The target is a toxin from Gammaproteobacteria, possibly a single domain of it.

Target sequence: MRFNVSREALEDLRAIGRYTQKIWGAAQRRKYLNGLDERFRFLATNPLISPLRAEFSPPVRIHHHDSHLIVYLVEDTHITIIRVLHGSMDIEAHLDN

Starting nanobody, numbered sequentially along the chain: QVQLQESGGGLVMTGGSLRLSCAVSGRTSSIYNMAWFRQAPGKEREFVSGMRWNSGSTYSADSVKDRFTISRDKTKNTVYLQMNSLKPEDTAVYYCAAMTLAIQIGNTDPELYLYWGQGTQVTVSS

Co-folded model of the target and the binder:
């Protein structure tokens, strides 16, 4: 199973990349973004590893990776990464926007 | 890691041609897209032409699509940019970049390219 990235998740990744590079430099940015990409591929091959969170609309799955939460949907032929949020963020507030 | 080394830049007259080369080494199996970007003085880095590594399909910015062609030689791990009918507005530093993220969108976005060469200057004179 493959993964897609929503436009909102793409913006999340860009922001993570900019912050990481600003604070820790280009090498750490590469390491962290590569790590997220590997985790997205892992979730695509193991889509049901995280429980479905029915309290959200639509229901989503949430997977913790380092200091971020990967919010995703399982679809017929692929998963969709809908957000990549910092672990301290209010998930409901960021999913509505 | 991926290492990129550009070459082939220089001074050329309006209407001339130039071929840039990008030697690719390291973990080339991790590459999903290769692309050329350029940056003119005082301007933001902009997408020029790119190639999906698996299929070999290419895509180019509208401003260059009839004049520039990206290609590769898999046996030499080298990517090329053939630039024809050059104009003064093509003057810039040209960069080769590798996308190693398996993301299917944003392939013209320089922020999603994690590996870059040092750049090669192309100057087009009247």
């Amino acid at each position: 199973m493959r993964f897609n990235v929503s436009r909102e998740a793409l913006e999340d990744l860009r922001a993570i990349g900019r912050y990481t590079q600003k604070i820790w430099g280009a090498a750490q940015r590469r390491k962290y973004l590569n790590g997220l990409d590997e985790r997205f591929r892992f979730l695509a091959t193991n889509p049901l590893i995280s429980p479905l969170r029915a309290e959200f609309s639509p229901p989503v799955r949430i997977h913790h990776h380092d200091s971020h939460l990967i919010v995703y949907l399982v679809e017929d032929t692929h998963i969709t990464i809908i957000r990549v949020l910092h672990g301290s963020m209010d998930i409901e507030a960021h999913l509505d926007n | 890691q991926v290492q990129l080394q550009e070459s082939g830049g220089g001074l050329v007259m309006t209407g001339g041609s130039l071929r840039l080369s990008c030697a690719v080494s390291g973990r080339t199996s991790s590459i999903y897209n290769m692309a050329w970007f350029r940056q003119a003085p005082g301007k933001e880095r902009e997408f020029v032409s790119g190639m999906r590594w698996n299929s070999g399909s290419t895509y180019s910015a509208d401003s260059v699509k009839d004049r520039f062609t990206i290609s590769r030689d898999k046996t030499k791990n080298t990517v090329y940019l053939q630039m024809n009918s050059l104009k003064p507005e093509d003057t810039a530093v040209y960069y080769c970049a590798a996308m190693t993220l398996a993301i299917q969108i944003g392939n013209t976005d320089p922020e999603l390219y994690l590996y870059w060469g040092q750049g090669t200057q192309v100057t087009v004179s009247s």

Every structure and outcome here comes from a computer prediction, and none has been measured in the laboratory.

## Design 1: Leu101 to valine

What does L101V do in the binder's CDR3 loop? Predicted binding stays about the same. Leucine rests against Leu33 and Asp37 on a target helix, while the shorter valine reaches only Asp37. The Leu33 contact therefore seems dispensable here, and the starting design remains the current lead.

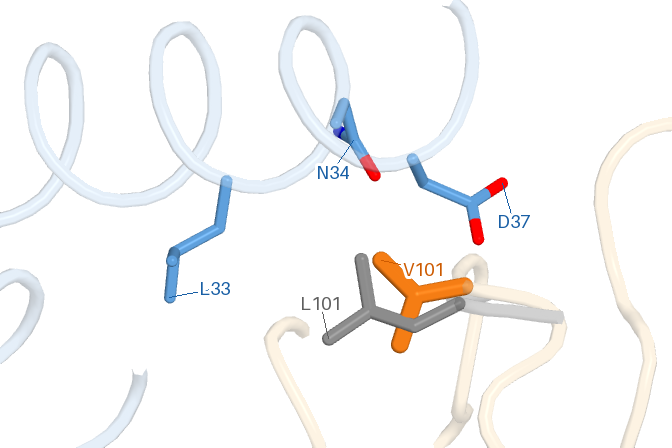
L101V beside target Leu33, Asn34 and Asp37, with the old side chain in gray, the new one in orange and target residues in blue. In every panel, a dashed line is a polar contact in that particular model; the discussion ignores those that don't recur across predictions.

## Design 2: Ala102 to isoleucine

How does the neighboring substitution A102I fare? Computed binding goes down. Alanine touches the target's Phe3 and hydrogen-bonds through its backbone to target Asp37. With isoleucine, the complex cannot be modelled reliably, so there are no new contacts to compare. Branching so near the backbone may disturb that bond, and alanine stays.

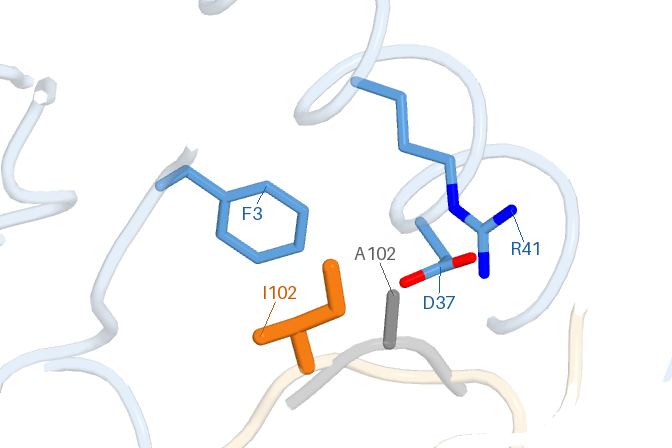
A102I with target Phe3, Asp37 and Arg41.

## Design 3: Leu101 to lysine

What happens with L101K? The predicted effect is negative. Leucine lies against target Leu33 and Asp37, but the lysine variant has no dependable placement on the target. Since valine is tolerated, this position may prefer a nonpolar side chain to a charged one, even with an aspartate nearby. Leucine is kept.

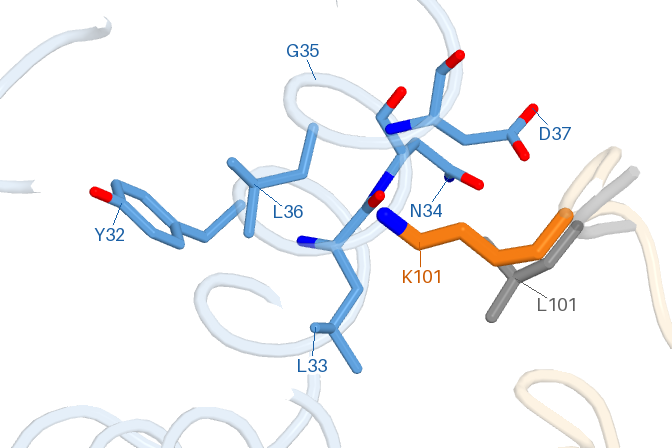
L101K laid onto the earlier design's pose, with target Tyr32, Leu33, Asn34, Gly35, Leu36 and Asp37.

## Design 4: Ile103 to glutamate

How does the binder respond to I103E? Predicted affinity falls. Isoleucine sits against Val5 on a target strand, and with glutamate the binding arrangement becomes uncertain. A negative charge is plausibly costly between nonpolar target residues and the target's own acidic Asp37. The substitution is dropped.

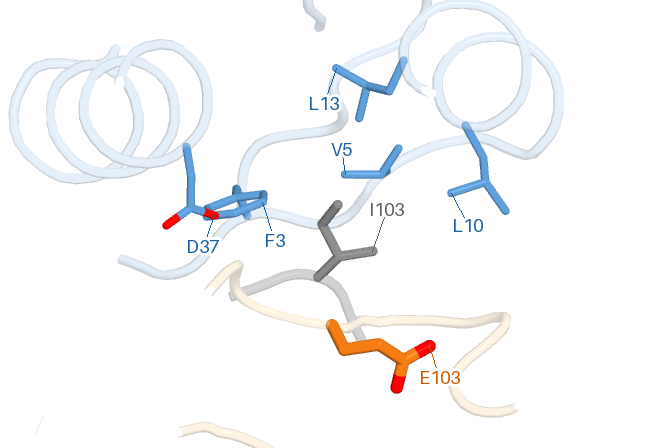
I103E laid onto the earlier design's pose, with target Phe3, Val5, Leu10, Leu13 and Asp37.

## Design 5: Ile103 to histidine

And what of I103H? Predicted binding is weaker than for the current lead. No trustworthy model of the complex emerges to show what replaces isoleucine's contact with target Val5. Histidine is usually uncharged, so the difficulty may be fitting a rigid, polar ring into this space. The starting design is still the current lead.

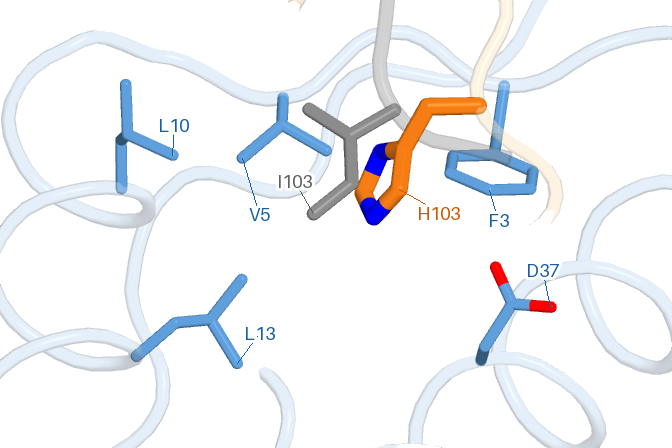
I103H with target Phe3, Val5, Leu10, Leu13 and Asp37.

## Design 6: Leu112 to phenylalanine

What comes of L112F, further along CDR3? Computed binding goes up. Leucine meets only the target's Leu10, whereas phenylalanine covers Leu10, Leu13 and Arg14 along the same helix. The broad ring probably buries more nonpolar surface, as it can lie against both leucine and the hydrocarbon stem of arginine. Binder Leu101 also picks up contact with target Asn34. This design becomes the current lead.

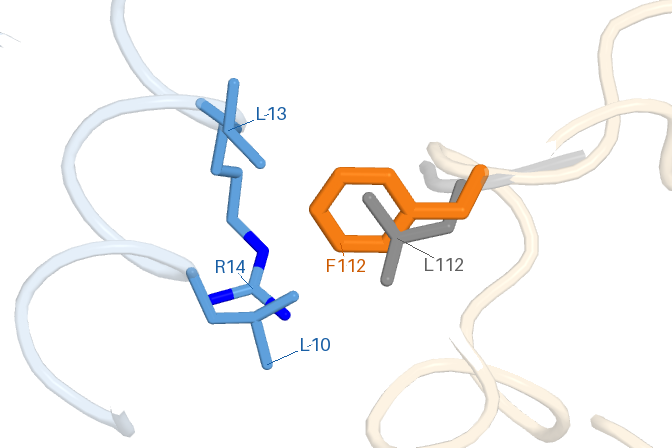
L112F with target Leu10, Leu13 and Arg14.

## Design 7: Ile103 to serine

What is the effect of I103S? Predicted affinity is essentially unchanged. In the current lead, isoleucine contacts target Phe3 and Val5. Serine keeps Phe3, gives up Val5, touches target Phe40 and hydrogen-bonds to target Asp37 through both its side chain and its backbone. Meanwhile, binder Ile105 loses touch with target Leu10.

The new bonds may offset the lost packing, a trade that seems open to a small hydroxyl side chain but not to glutamate or histidine. Ile103 is retained.

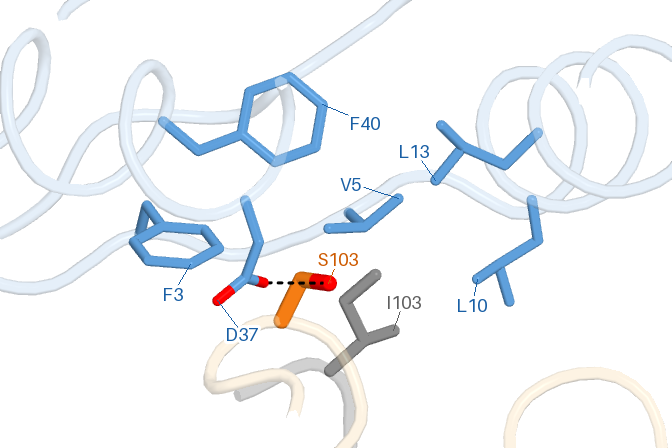
I103S with target Phe3, Val5, Leu10, Leu13, Asp37 and Phe40.

## Design 8: Ile105 to glutamine

Where does I105Q take the binder? Predicted affinity rises sharply. Isoleucine contacts only target Leu10. Glutamine preserves that contact, lies along Asn4 and Val5 of the target's strand, and hydrogen-bonds to Asn4 and the backbone of Val5. Binder Ile103 also gains contact with target Phe40.

A strand edge offers polar groups that isoleucine cannot pair with, so the amide likely anchors the loop there. The current lead now carries L112F/I105Q.

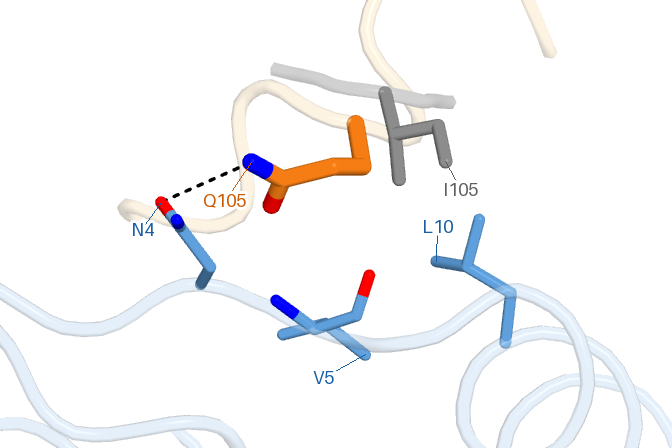
I105Q with target Asn4, Val5 and Leu10.

## Design 9: Ala102 to tyrosine

What follows from A102Y? The predicted effect is negative. Like alanine in the current lead, tyrosine touches target Phe3 and Arg41 and bonds through its backbone to target Asp37. Hydrogen bonds appear from binder Tyr32, Thr100 and the Ile103 backbone to target Arg41, Asn34 and Asp37, respectively.

However, binder Gln105 loses both its packing and its hydrogen bond with target Val5. The ring may shift the loop at the expense of that anchor, and alanine stays.

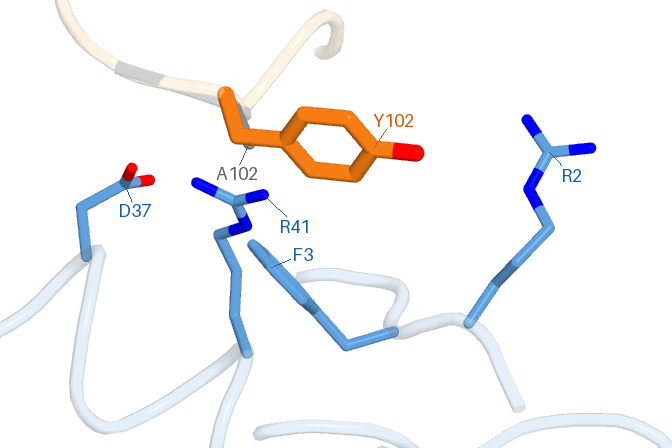
A102Y with target Arg2, Phe3, Asp37 and Arg41.

## Design 10: Glu111 to tyrosine

How does E111Y compare with the current lead? Computed binding goes down. Glutamate rests on target Arg14, forms salt bridges with target Arg18 and Arg29, and bonds to Arg29 through its backbone. Tyrosine retains that backbone bond, contacts target Arg14, Gly17 and Arg18, and hydrogen-bonds to the backbone of Gly17 and Arg18. These neutral contacts apparently cannot replace charge pairing on such a positive patch, so glutamate is kept.

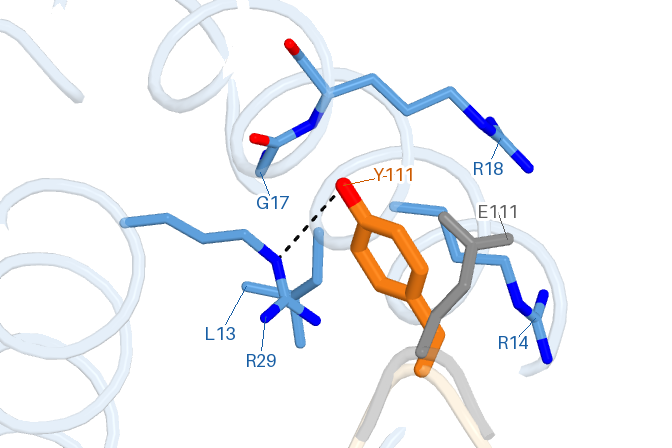
E111Y with target Leu13, Arg14, Gly17, Arg18 and Arg29.

## Design 11: Gly106 to glutamate

What does G106E bring? Predicted binding is weaker. Glycine only grazes target Leu10, while glutamate presses against it and forms a salt bridge with target Arg14. Binder Leu114 also gains contact with target Leu33. Next door, though, binder Gln105 loses its hydrogen bond to target Asn4 and its contact with Leu10. Glycine's small size or flexibility may be what lets Gln105 settle, and it stays.

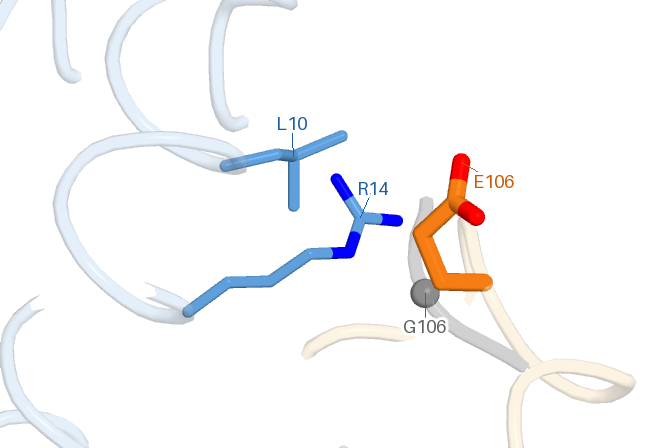
G106E with target Leu10 and Arg14.

## Design 12: Asn107 to lysine

What does N107K do? Computed binding holds about level. Neither asparagine nor lysine makes lasting contact with the target, which probably explains why the added charge matters so little. The current lead is unchanged.

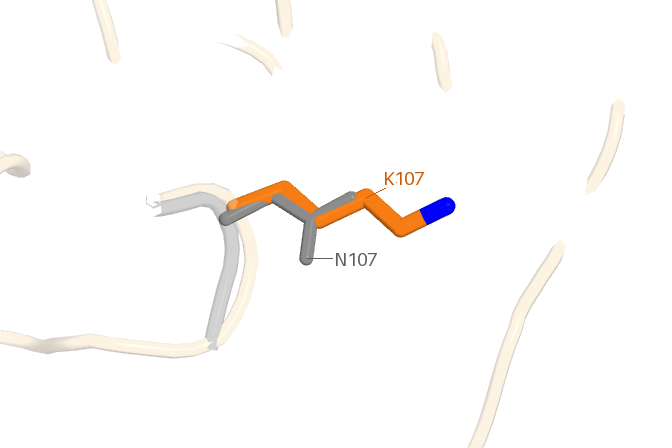
N107K, with no target residue close enough to be drawn.

## Design 13: Glu111 to tryptophan

What is the outcome of E111W? Predicted affinity falls steeply. Tryptophan lies against target Gly17, Arg18 and Arg29 and keeps the backbone bond to Arg29, but glutamate's salt bridges and its contact with target Arg14 are gone. As with tyrosine, the missing charge is the likely cause, and the larger ring may add strain. The substitution is not carried forward.

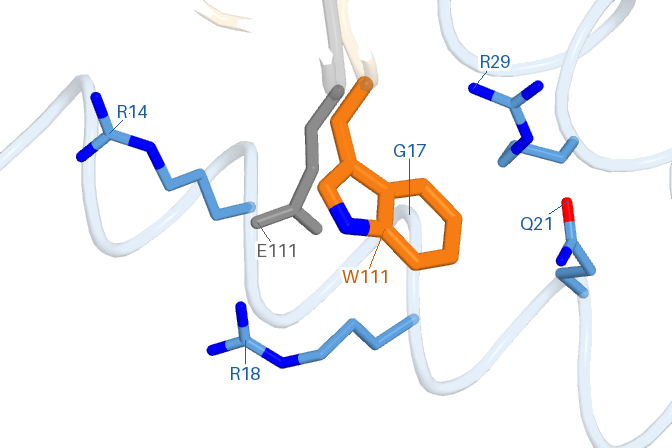
E111W with target Arg14, Gly17, Arg18, Gln21 and Arg29.

## Design 14: Phe112 to valine

How does F112V turn out? Predicted binding is much weaker. Phenylalanine spans target Leu10, Leu13 and Arg14, whereas valine hardly reaches Leu10. Although binder Leu114 gains contact with target Leu33, binder Ile103 loses target Phe40 and binder Gln105 lets go of target Asn4.

Taken with the earlier leucine, this suggests that a large side chain here both covers the helix and steadies the rest of the loop. Phe112 remains.

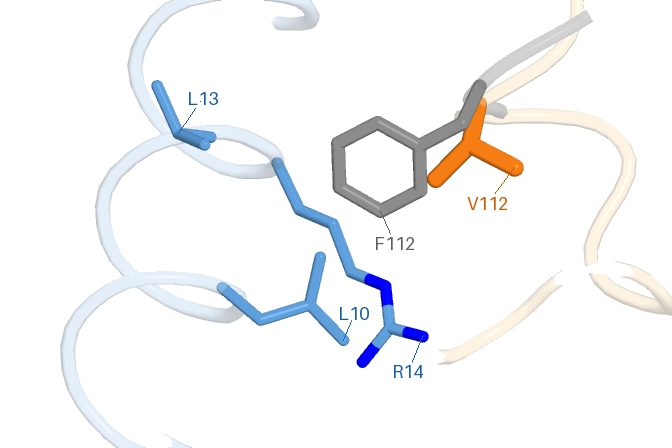
F112V with target Leu10, Leu13 and Arg14.

## Design 15: Asn107 to leucine

What about N107L? The predicted effect is roughly neutral. Leucine, like asparagine, has no persistent partner on the target. Elsewhere, binder Thr100 gains a hydrogen bond to target Asn34 and binder Leu114 meets target Leu33, while binder Ile103 loses target Phe40 and binder Gln105 loses its hydrogen bond to target Asn4. These shifts may cancel out, and they show that losing the Asn4 bond does not always lower predicted binding. Asparagine is kept.

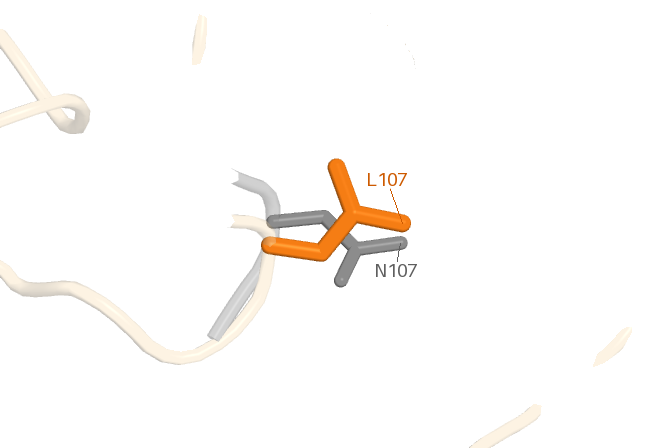
N107L, with no target residue close enough to be drawn.

## Design 16: Ala102 to glutamine

What results from A102Q? Predicted affinity stays about where it is. Glutamine reproduces alanine's contacts with target Phe3 and Arg41 and its backbone bond to target Asp37. Binder Thr100 and Leu114 gain contacts with target Asn34 and Leu33, respectively, and binder Ile103 loses target Phe40.

Binder Gln105 stops packing against target Val5 but, unlike in the tyrosine design, still bonds to its backbone. A flexible side chain may fit at position 102 more easily than isoleucine or tyrosine does. The current lead keeps alanine.

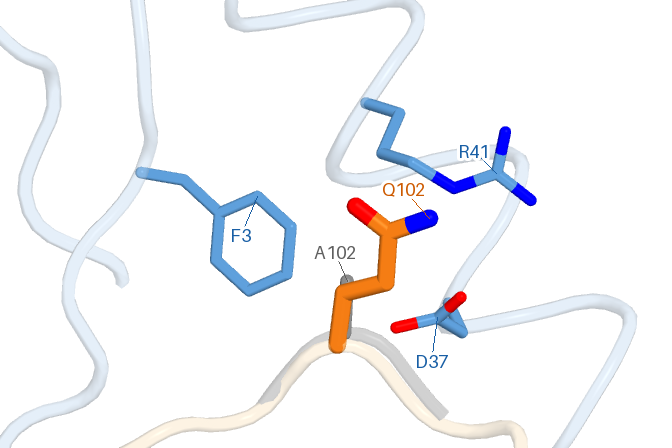
A102Q with target Phe3, Asp37 and Arg41.

## Design 17: Glu111 to valine

How does the binder fare with E111V? Computed binding goes down. Valine touches target Gly17 and preserves the backbone bond to target Arg29, but cannot form glutamate's salt bridges to Arg18 and Arg29. Binder Asp109 gains packing against target Arg14, while binder Ile103 loses target Phe40 and binder Gln105 loses its bond to the target's Val5 backbone. Small and large neutral replacements both lower predicted binding, which points to charge as the reason to keep glutamate.

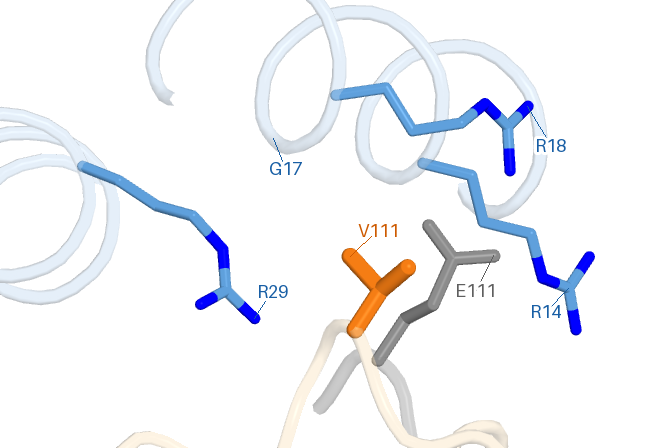
E111V with target Arg14, Gly17, Arg18 and Arg29.

## What this target wants from a binder

The best design overall carries L112F/I105Q. Its interface is modelled with confidence, and its predicted binding is much stronger than that of the starting nanobody.

Final sequence: QVQLQESGGGLVMTGGSLRLSCAVSGRTSSIYNMAWFRQAPGKEREFVSGMRWNSGSTYSADSVKDRFTISRDKTKNTVYLQMNSLKPEDTAVYYCAAMTLAIQQGNTDPEFYLYWGQGTQVTVSS

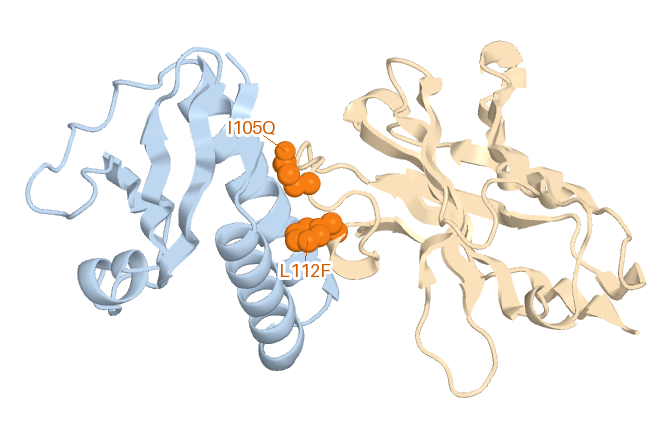
The whole final complex, with the target in pale blue, the binder in pale orange and the side chains that differ from the start as orange spheres.

CDR3 carries the modelled interface, above all at binder positions 105, 111 and 112. The predictions favor glutamine at 105 to hydrogen-bond with the target strand at Asn4 and Val5, glutamate at 111 to pair with target Arg18 and Arg29, and a large aromatic ring at 112 to cover target Leu10, Leu13 and Arg14. Binder Asp109 adds a salt bridge to target Arg14, and binder Leu114 and Tyr115 rest on target Arg30, though these positions are untested.

Around target Phe3 and Asp37, the predictions favor leucine or valine at binder position 101, alanine or glutamine at 102, and isoleucine or serine at 103. Glycine is preferred to glutamate at 106, while 107 tolerates both lysine and leucine.

They argue against lysine at 101, isoleucine or tyrosine at 102, glutamate or histidine at 103, removing the charge at 111 and shrinking the side chain at 112. A new hydrogen bond or salt bridge is best judged together with what the rest of the loop gives up to make it.